Shaping a nanobody against a Sphingomonas DUF6894 protein

The target, a DUF6894 domain-containing protein from Sphingomonas (possibly just one domain of it): MPRFFFHVFNGNGETHDDEGVELGSLEEARAQAVTGIRSILRDEVAHGRLDLGGVLKVADENQHVLFEVRFDEVIDIRSGPSA

The starting nanobody: QVQLVETGGGLVQAGGSLRLSCAASGRTSGIVVMAWFRQAPGTEREFVALIFLNGAPEYADSVKGRFVISRDNDKNMAYLQMNSLKSEDTAIYYCGAWQLPSRFSEEDHRATLYWGQGTQVTVSS

Here is the predicted structure of the unmutated complex.
Amino acid sequence: MPRFFFHVFNGNGETHDDEGVELGSLEEARAQAVTGIRSILRDEVAHGRLDLGGVLKVADENQHVLFEVRFDEVIDIRSGPSA
Amino acid sequence: QVQLVETGGGLVQAGGSLRLSCAASGRTSGIVVMAWFRQAPGTEREFVALIFLNGAPEYADSVKGRFVISRDNDKNMAYLQMNSLKSEDTAIYYCGAWQLPSRFSEEDHRATLYWGQGTQVTVSS
Repeated sequence: MPRFFFHVFNGNGETHDDEGVELGSLEEARAQAVTGIRSILRDEVAHGRLDLGGVLKVADENQHVLFEVRFDEVIDIRSGPSA
Repeated sequence: QVQLVETGGGLVQAGGSLRLSCAASGRTSGIVVMAWFRQAPGTEREFVALIFLNGAPEYADSVKGRFVISRDNDKNMAYLQMNSLKSEDTAIYYCGAWQLPSRFSEEDHRATLYWGQGTQVTVSS
């Protein structure tokens, strides 16, 4: 199974994932990224903060970035046609 | 300016249930997270549960499986259903809301936090 690495870039700096996780697909990697971001945001809220300017970059074993997930994408702040 | 008002607190026996409500008023556009915190005497305010604008919840480990957070975006309400209450759940419960800046951007991406006045929950053993 491919191994994916989940690197976080936010107002606190960079947190690199040196271990990675074996997942069966890019879809599973994206779901893992969303779960990770929600956990980060929950921890920020627990300390009275919420900063949606961060990004999580998903990389392969060669450290090529496959895709990114922005923190604001995890919250439905841009959805809806009424804008 | 966002105002938050909590209701639904009270005295309940261990094993019982309560439902807290939080009503947001004022300039409520851009509230992307609503949350419940609690504070017992002699302790720091601690996180209980949050709910994102899209309805996804997160919980503190101590309440997972017993408490359920929900929201009604049309009414600007958040709710906390508290089941299987224990004496350690005794606290003042505060509603919090995080509102994005009106011009959310790469330069302005931190939310402003507003608190309610709190409602007392007392669980007798």

The site included a helical stretch of the target from R38 to A46, the loop from G48 to G53, and a segment from D72 to S79. The binder met it with all three CDR loops and two framework residues, F37 and F47. Numbering runs sequentially along each chain rather than following an antibody scheme.

All structures and effects on binding here were predicted by computer, not measured. Each trial made swaps in the binder and was compared with the reference, the best design up to that point.

Trial 1. L53R+W98F+L100D changed one CDR2 and two CDR3 residues. L53 had grazed target I75, D76 and I77, W98 had rested on target V45, G48 and L50, and L100 on target L52 and I77. The variant ranked higher and became the reference. R53 formed a salt bridge with target D76, F98 added target R49 to the old contacts, and D100 kept only target L52. The new charge pair plausibly helped, though this trial could not separate the swaps.

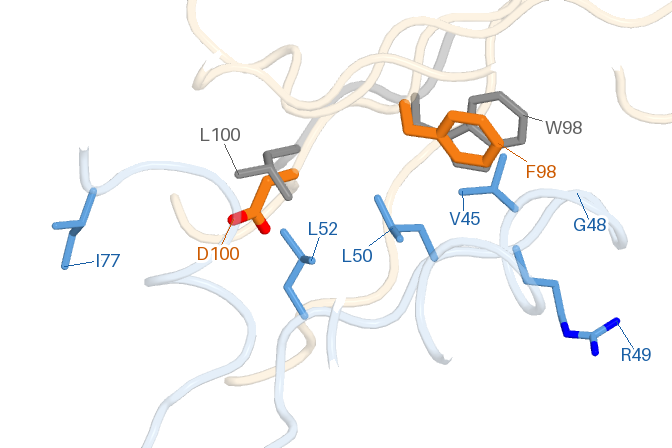
W98F and L100D near target V45, L50, L52 and I77, with old side chains gray, new ones orange and target residues blue. The close-ups each come from a single predicted structure, whose polar contacts are dashed; some don't hold up in repeat predictions, and the text doesn't count them.

Trial 2. L50T replaced a CDR2 leucine that lay against target R42 and V45. It ranked far lower. The binder shifted to a different pose, with T50 hydrogen-bonded to the backbone of target A46. A short, polar threonine probably could not cover the helix surface as leucine had.

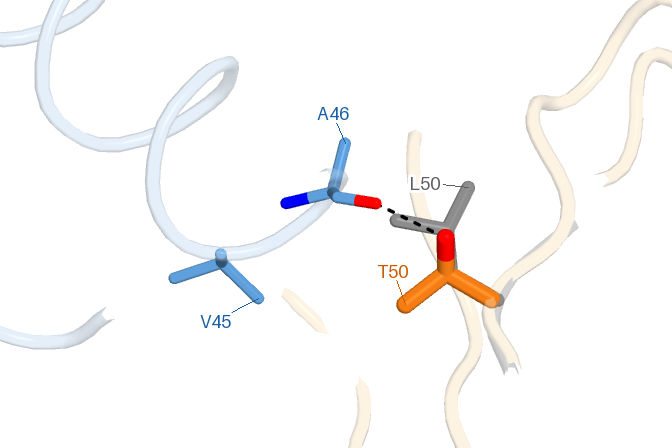
L50T near target V45 and A46, with the old binder laid onto the new pose.

Trial 3. Next came V33I+R53L+N54G+D100G. In CDR1, V33 had touched target L50. R53 had paired with target D76, N54 had hydrogen-bonded to the backbone of target V74 and I75, and D100 had touched target L52. This set ranked higher and was carried forward. I33 reached target V45 and I75 as well, L53 gained a backbone hydrogen bond with target I75, and G54 made backbone bonds with target I75 and S79. G100 had no lasting contact. Fuller hydrophobic packing and a closer backbone fit may have outweighed the lost salt bridge.

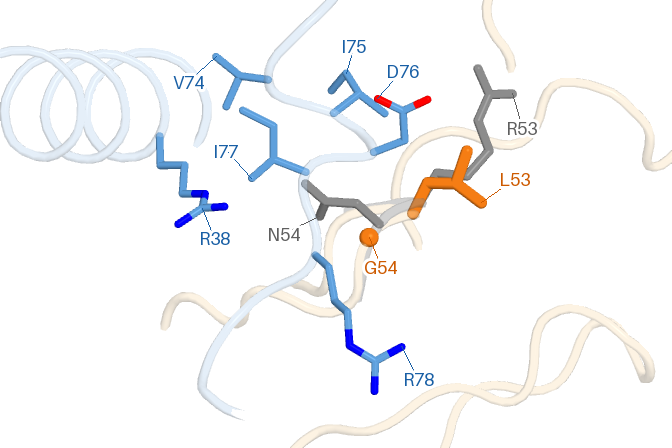
N54G and R53L beside target V74, I75, D76 and I77.

Trial 4. G54S+G55P+F104L altered two CDR2 glycines, whose backbones had bonded with target I75 (G54) and S79 (both), and a CDR3 phenylalanine lying on target L52 and D72. The result ranked lower. S54 bonded to the backbone of target I77 instead, P55 made no stable contact, and L104 kept the same neighbours. The turn may have needed glycine's freedom to bend.

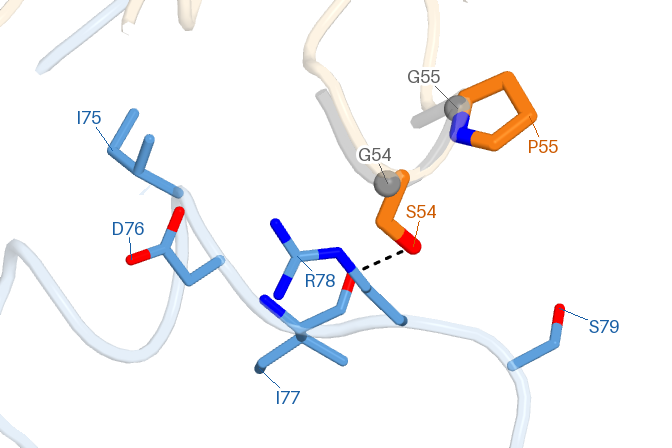
G54S and G55P along target I75 to S79.

Trial 5. L53R was tried alone, on a leucine that touched target I75 and D76 and shared a backbone hydrogen bond with I75. Ranking higher, it became the new reference. Arginine kept the backbone bond and the I75 packing while restoring the salt bridge to target D76. Its long stem and charged tip appeared to suit a hydrophobic residue next to an acid.

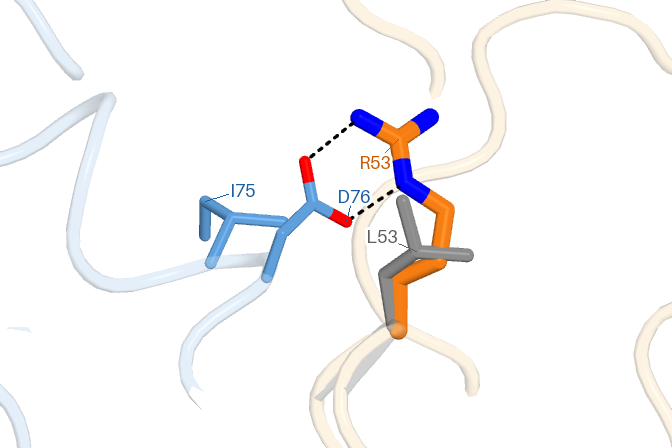
L53R beside target I75 and D76.

Trial 6. R110W swapped the CDR3 arginine that formed a salt bridge with target D51. The design ranked lower. Tryptophan spread over target R49, L50 and D51, but the wider contact apparently did not repay the lost charge pair.

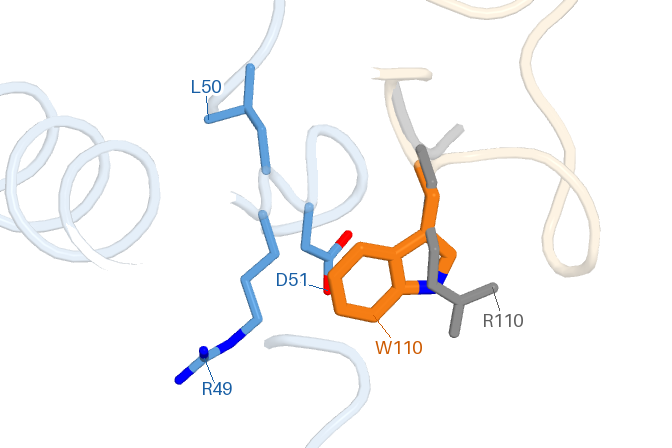
R110W against target R49, L50 and D51.

Trial 7. A35T+R53Y+E58H+H109Y involved all three CDRs. A35 had brushed target V45, R53 had held target I75 and D76, and E58 had touched target R42. H109 had hydrogen-bonded to target D51 and the backbone of L52. This combination ranked far lower, and no reliable pose emerged. Losing the charge at binder position 53 may have contributed, but there were no trustworthy contacts to check.

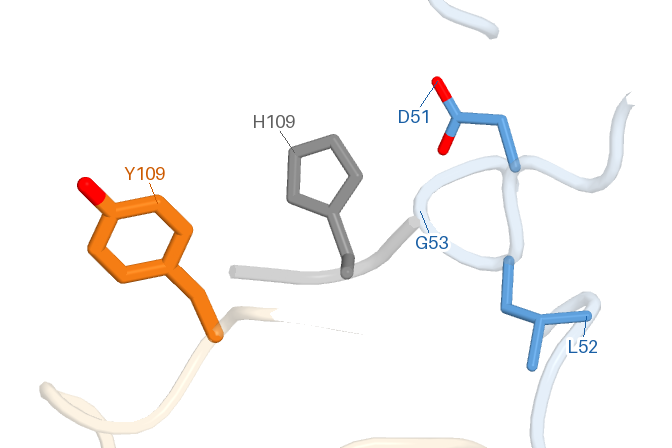
H109Y near target D51, L52 and G53, with the variant laid onto the earlier design's pose.

Trial 8. F104L returned by itself, at a phenylalanine that now only skimmed target D72. The ranking hardly moved, and the reference stayed. Leucine touched target L52 and D72 to no evident benefit. That made the glycine swaps the likelier cause of the drop in trial 4.

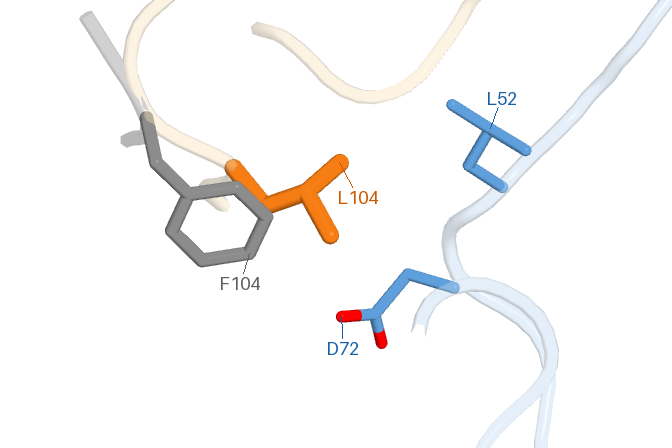
F104L near target L52 and D72.

Trial 9. In G55N+H109Y+A111P+L113F, the old G55 had bonded to target S79 and H109 to target D51 and L52. A111 had shared a backbone hydrogen bond with target L50, and L113 had rested on target G48. The variant ranked far lower, and its placement on the target was uncertain. Proline lacks a backbone NH, so it might have broken the pairing with the target loop, although any of the swaps could have been responsible.

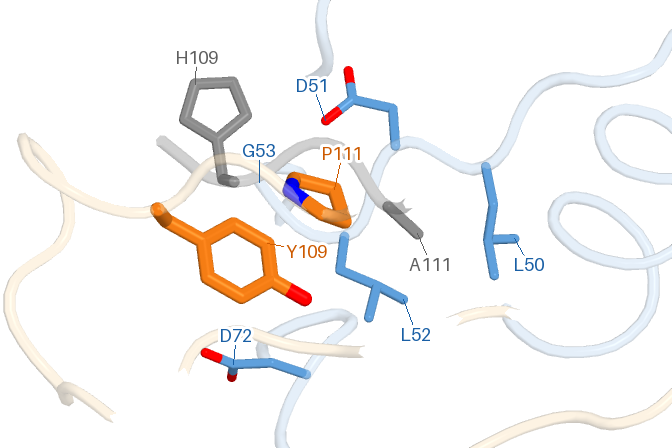
H109Y and A111P near target L50, D51, L52 and G53.

Trial 10. V32Q+R53H+L113R replaced a CDR1 valine on target L52 and I75, the arginine on target I75 and D76, and the leucine on target G48. Together they ranked lower. Q32 kept the same neighbours, and R113 added a hydrogen bond to the backbone of target G48. H53 made only a hydrogen bond to target D76, so the lost salt bridge and I75 contacts were a likely cost.

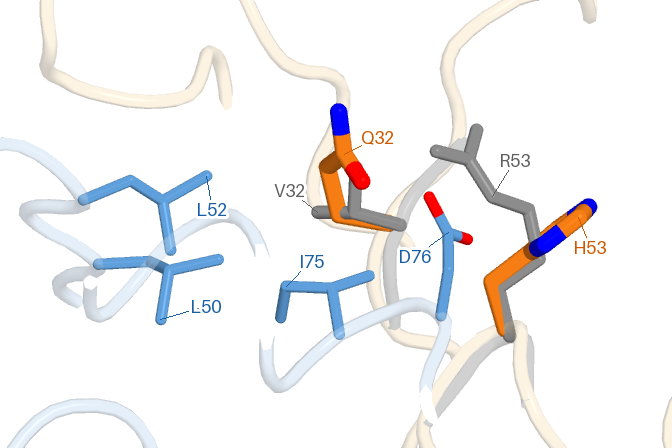
V32Q and R53H near target L52, I75 and D76.

Trial 11. I33Q+L50V+G55N changed residues that had touched target L50 and I75, target R42 and V45, and target S79, respectively. It ranked far lower, with no dependable pose to explain why. A polar glutamine amid hydrophobic residues was one suspect, and a shorter side chain at binder position 50, as in trial 2, was another.

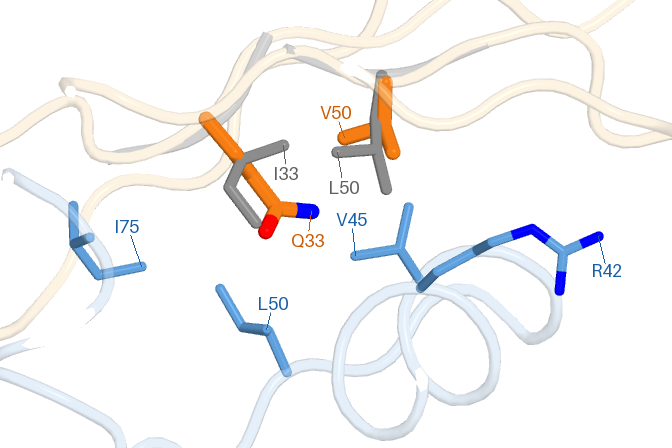
I33Q and L50V near target R42, V45, L50 and I75, with the variant laid onto the earlier design's pose.

Trial 12. R53K+G55K+Y59F stayed within CDR2. R53 had gripped target I75 and D76, while the backbones of G55 and Y59 had bonded to target S79 and R42. The trio ranked far lower. F59 preserved its bond, but K53 only grazed target I75, D76 and R78, and K55 found no consistent partner. Positive charge alone seemed unable to replace arginine, though the second lysine may have displaced the loop.

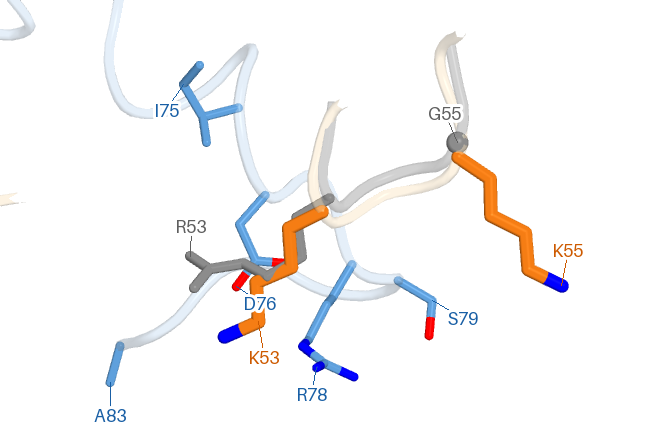
R53K and G55K near target I75, D76, R78 and S79.

Trial 13. Before F52Y+G54P+L113E, F52 had sat against target R38, L41 and I75, G54 had paired with the backbone of target I75, and L113 had touched target G48. The swaps ranked far lower. Y52 lost target L41, P54 touched target D76 and R78 without the backbone bond, and E113 scarcely reached target G48. Binder R53 also let go of target I75, and binder A56 of target R38, suggesting that proline or the added hydroxyl had pushed CDR2 out of place.

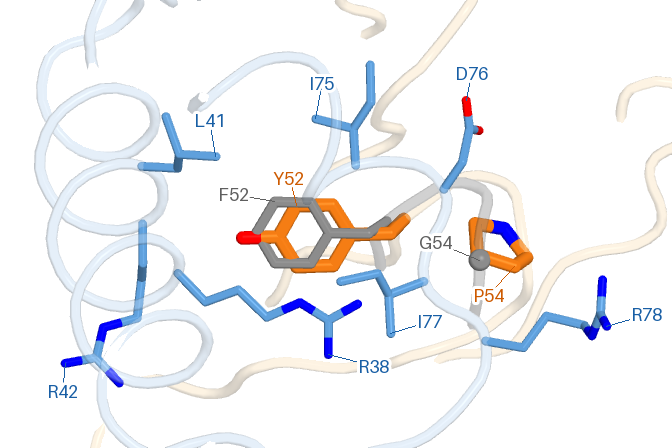
G54P and F52Y near target R38, L41, I75, D76 and R78.

Trial 14. V32W enlarged the valine that touched target L52 and I75. It ranked about level with the reference and was not kept. Tryptophan also reached target L50, so there seemed to be room for bulk but little reward for it.

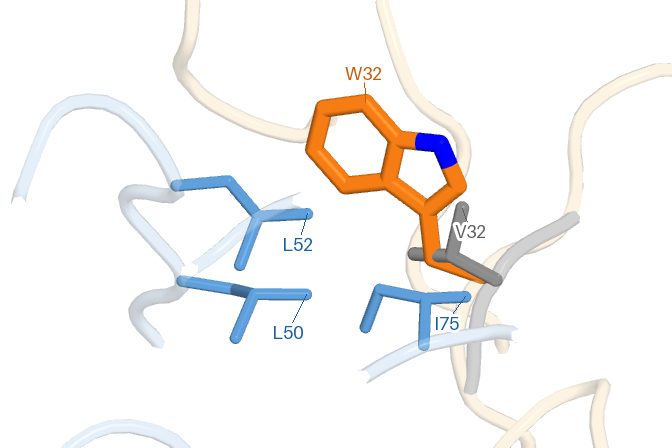
V32W against target L50, L52 and I75.

Trial 15. G54N put the original asparagine back in place of the glycine paired with the backbone of target I75. This single swap ranked far lower. N54 kept that bond, added one to the backbone of target V74, and touched target I75, D76 and I77. However, binder R53 lost both its backbone bond and its packing with target I75. The extra side chain probably won its contacts at the expense of its neighbour's fit.

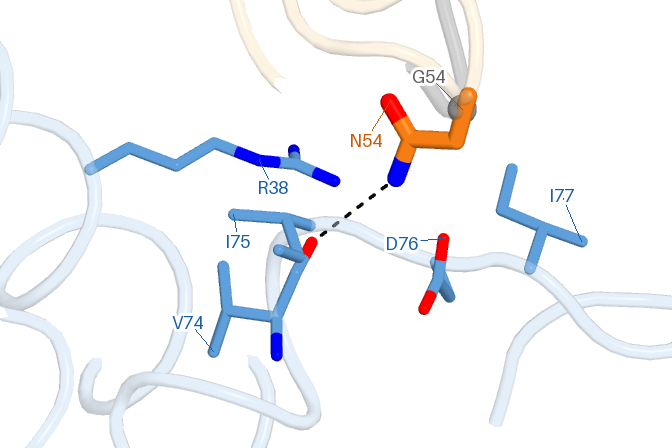
G54N beside target V74, I75, D76 and I77.

Trial 16. L113P changed the CDR3 leucine resting on target G48. The ranking was essentially unchanged, so the reference stood. Proline made only glancing contact with target G48, which suggested that the leucine's packing had contributed little.

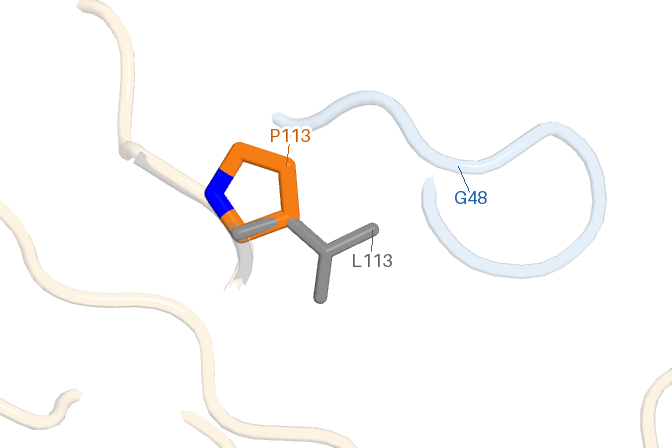
L113P near target G48.

The best design came from trial 5 and carried V33I+L53R+N54G+W98F+L100G. It ranked far higher than the start, with a confidently predicted interface.

Its sequence: QVQLVETGGGLVQAGGSLRLSCAASGRTSGIVIMAWFRQAPGTEREFVALIFRGGAPEYADSVKGRFVISRDNDKNMAYLQMNSLKSEDTAIYYCGAFQGPSRFSEEDHRATLYWGQGTQVTVSS

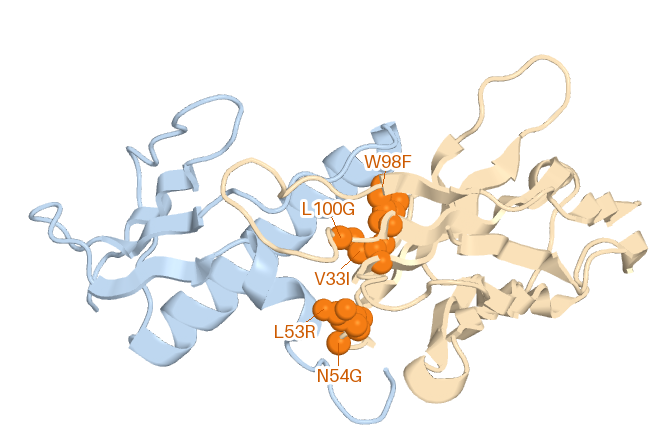
The final complex, with the target pale blue, the binder pale orange and side chains that differ from the start as orange spheres.

The predictions favored hydrophobic cover over the target's helix, supplied by binder F37, F47, L50 and F52, with I33 and F98 on target L50. Of these, only leucine 50 was tested alone, and threonine there was costly. They also favored an arginine for each of two target acids: binder R53 for D76, and binder R110 for D51.

Backbone pairing completed the modelled interface, with binder R53 and G54 along target I75, and binder H109 and A111 along target L52 and L50. Glycine was preferred at binder position 54, and every variant that replaced G55 or H109 ranked lower, though always alongside other swaps. Binder positions 32, 104 and 113 each tolerated a substitution without gain. Above all, the predictions argued against crowding the CDR2 turn, shortening binder L50, or trading a salt bridge for more surface contact.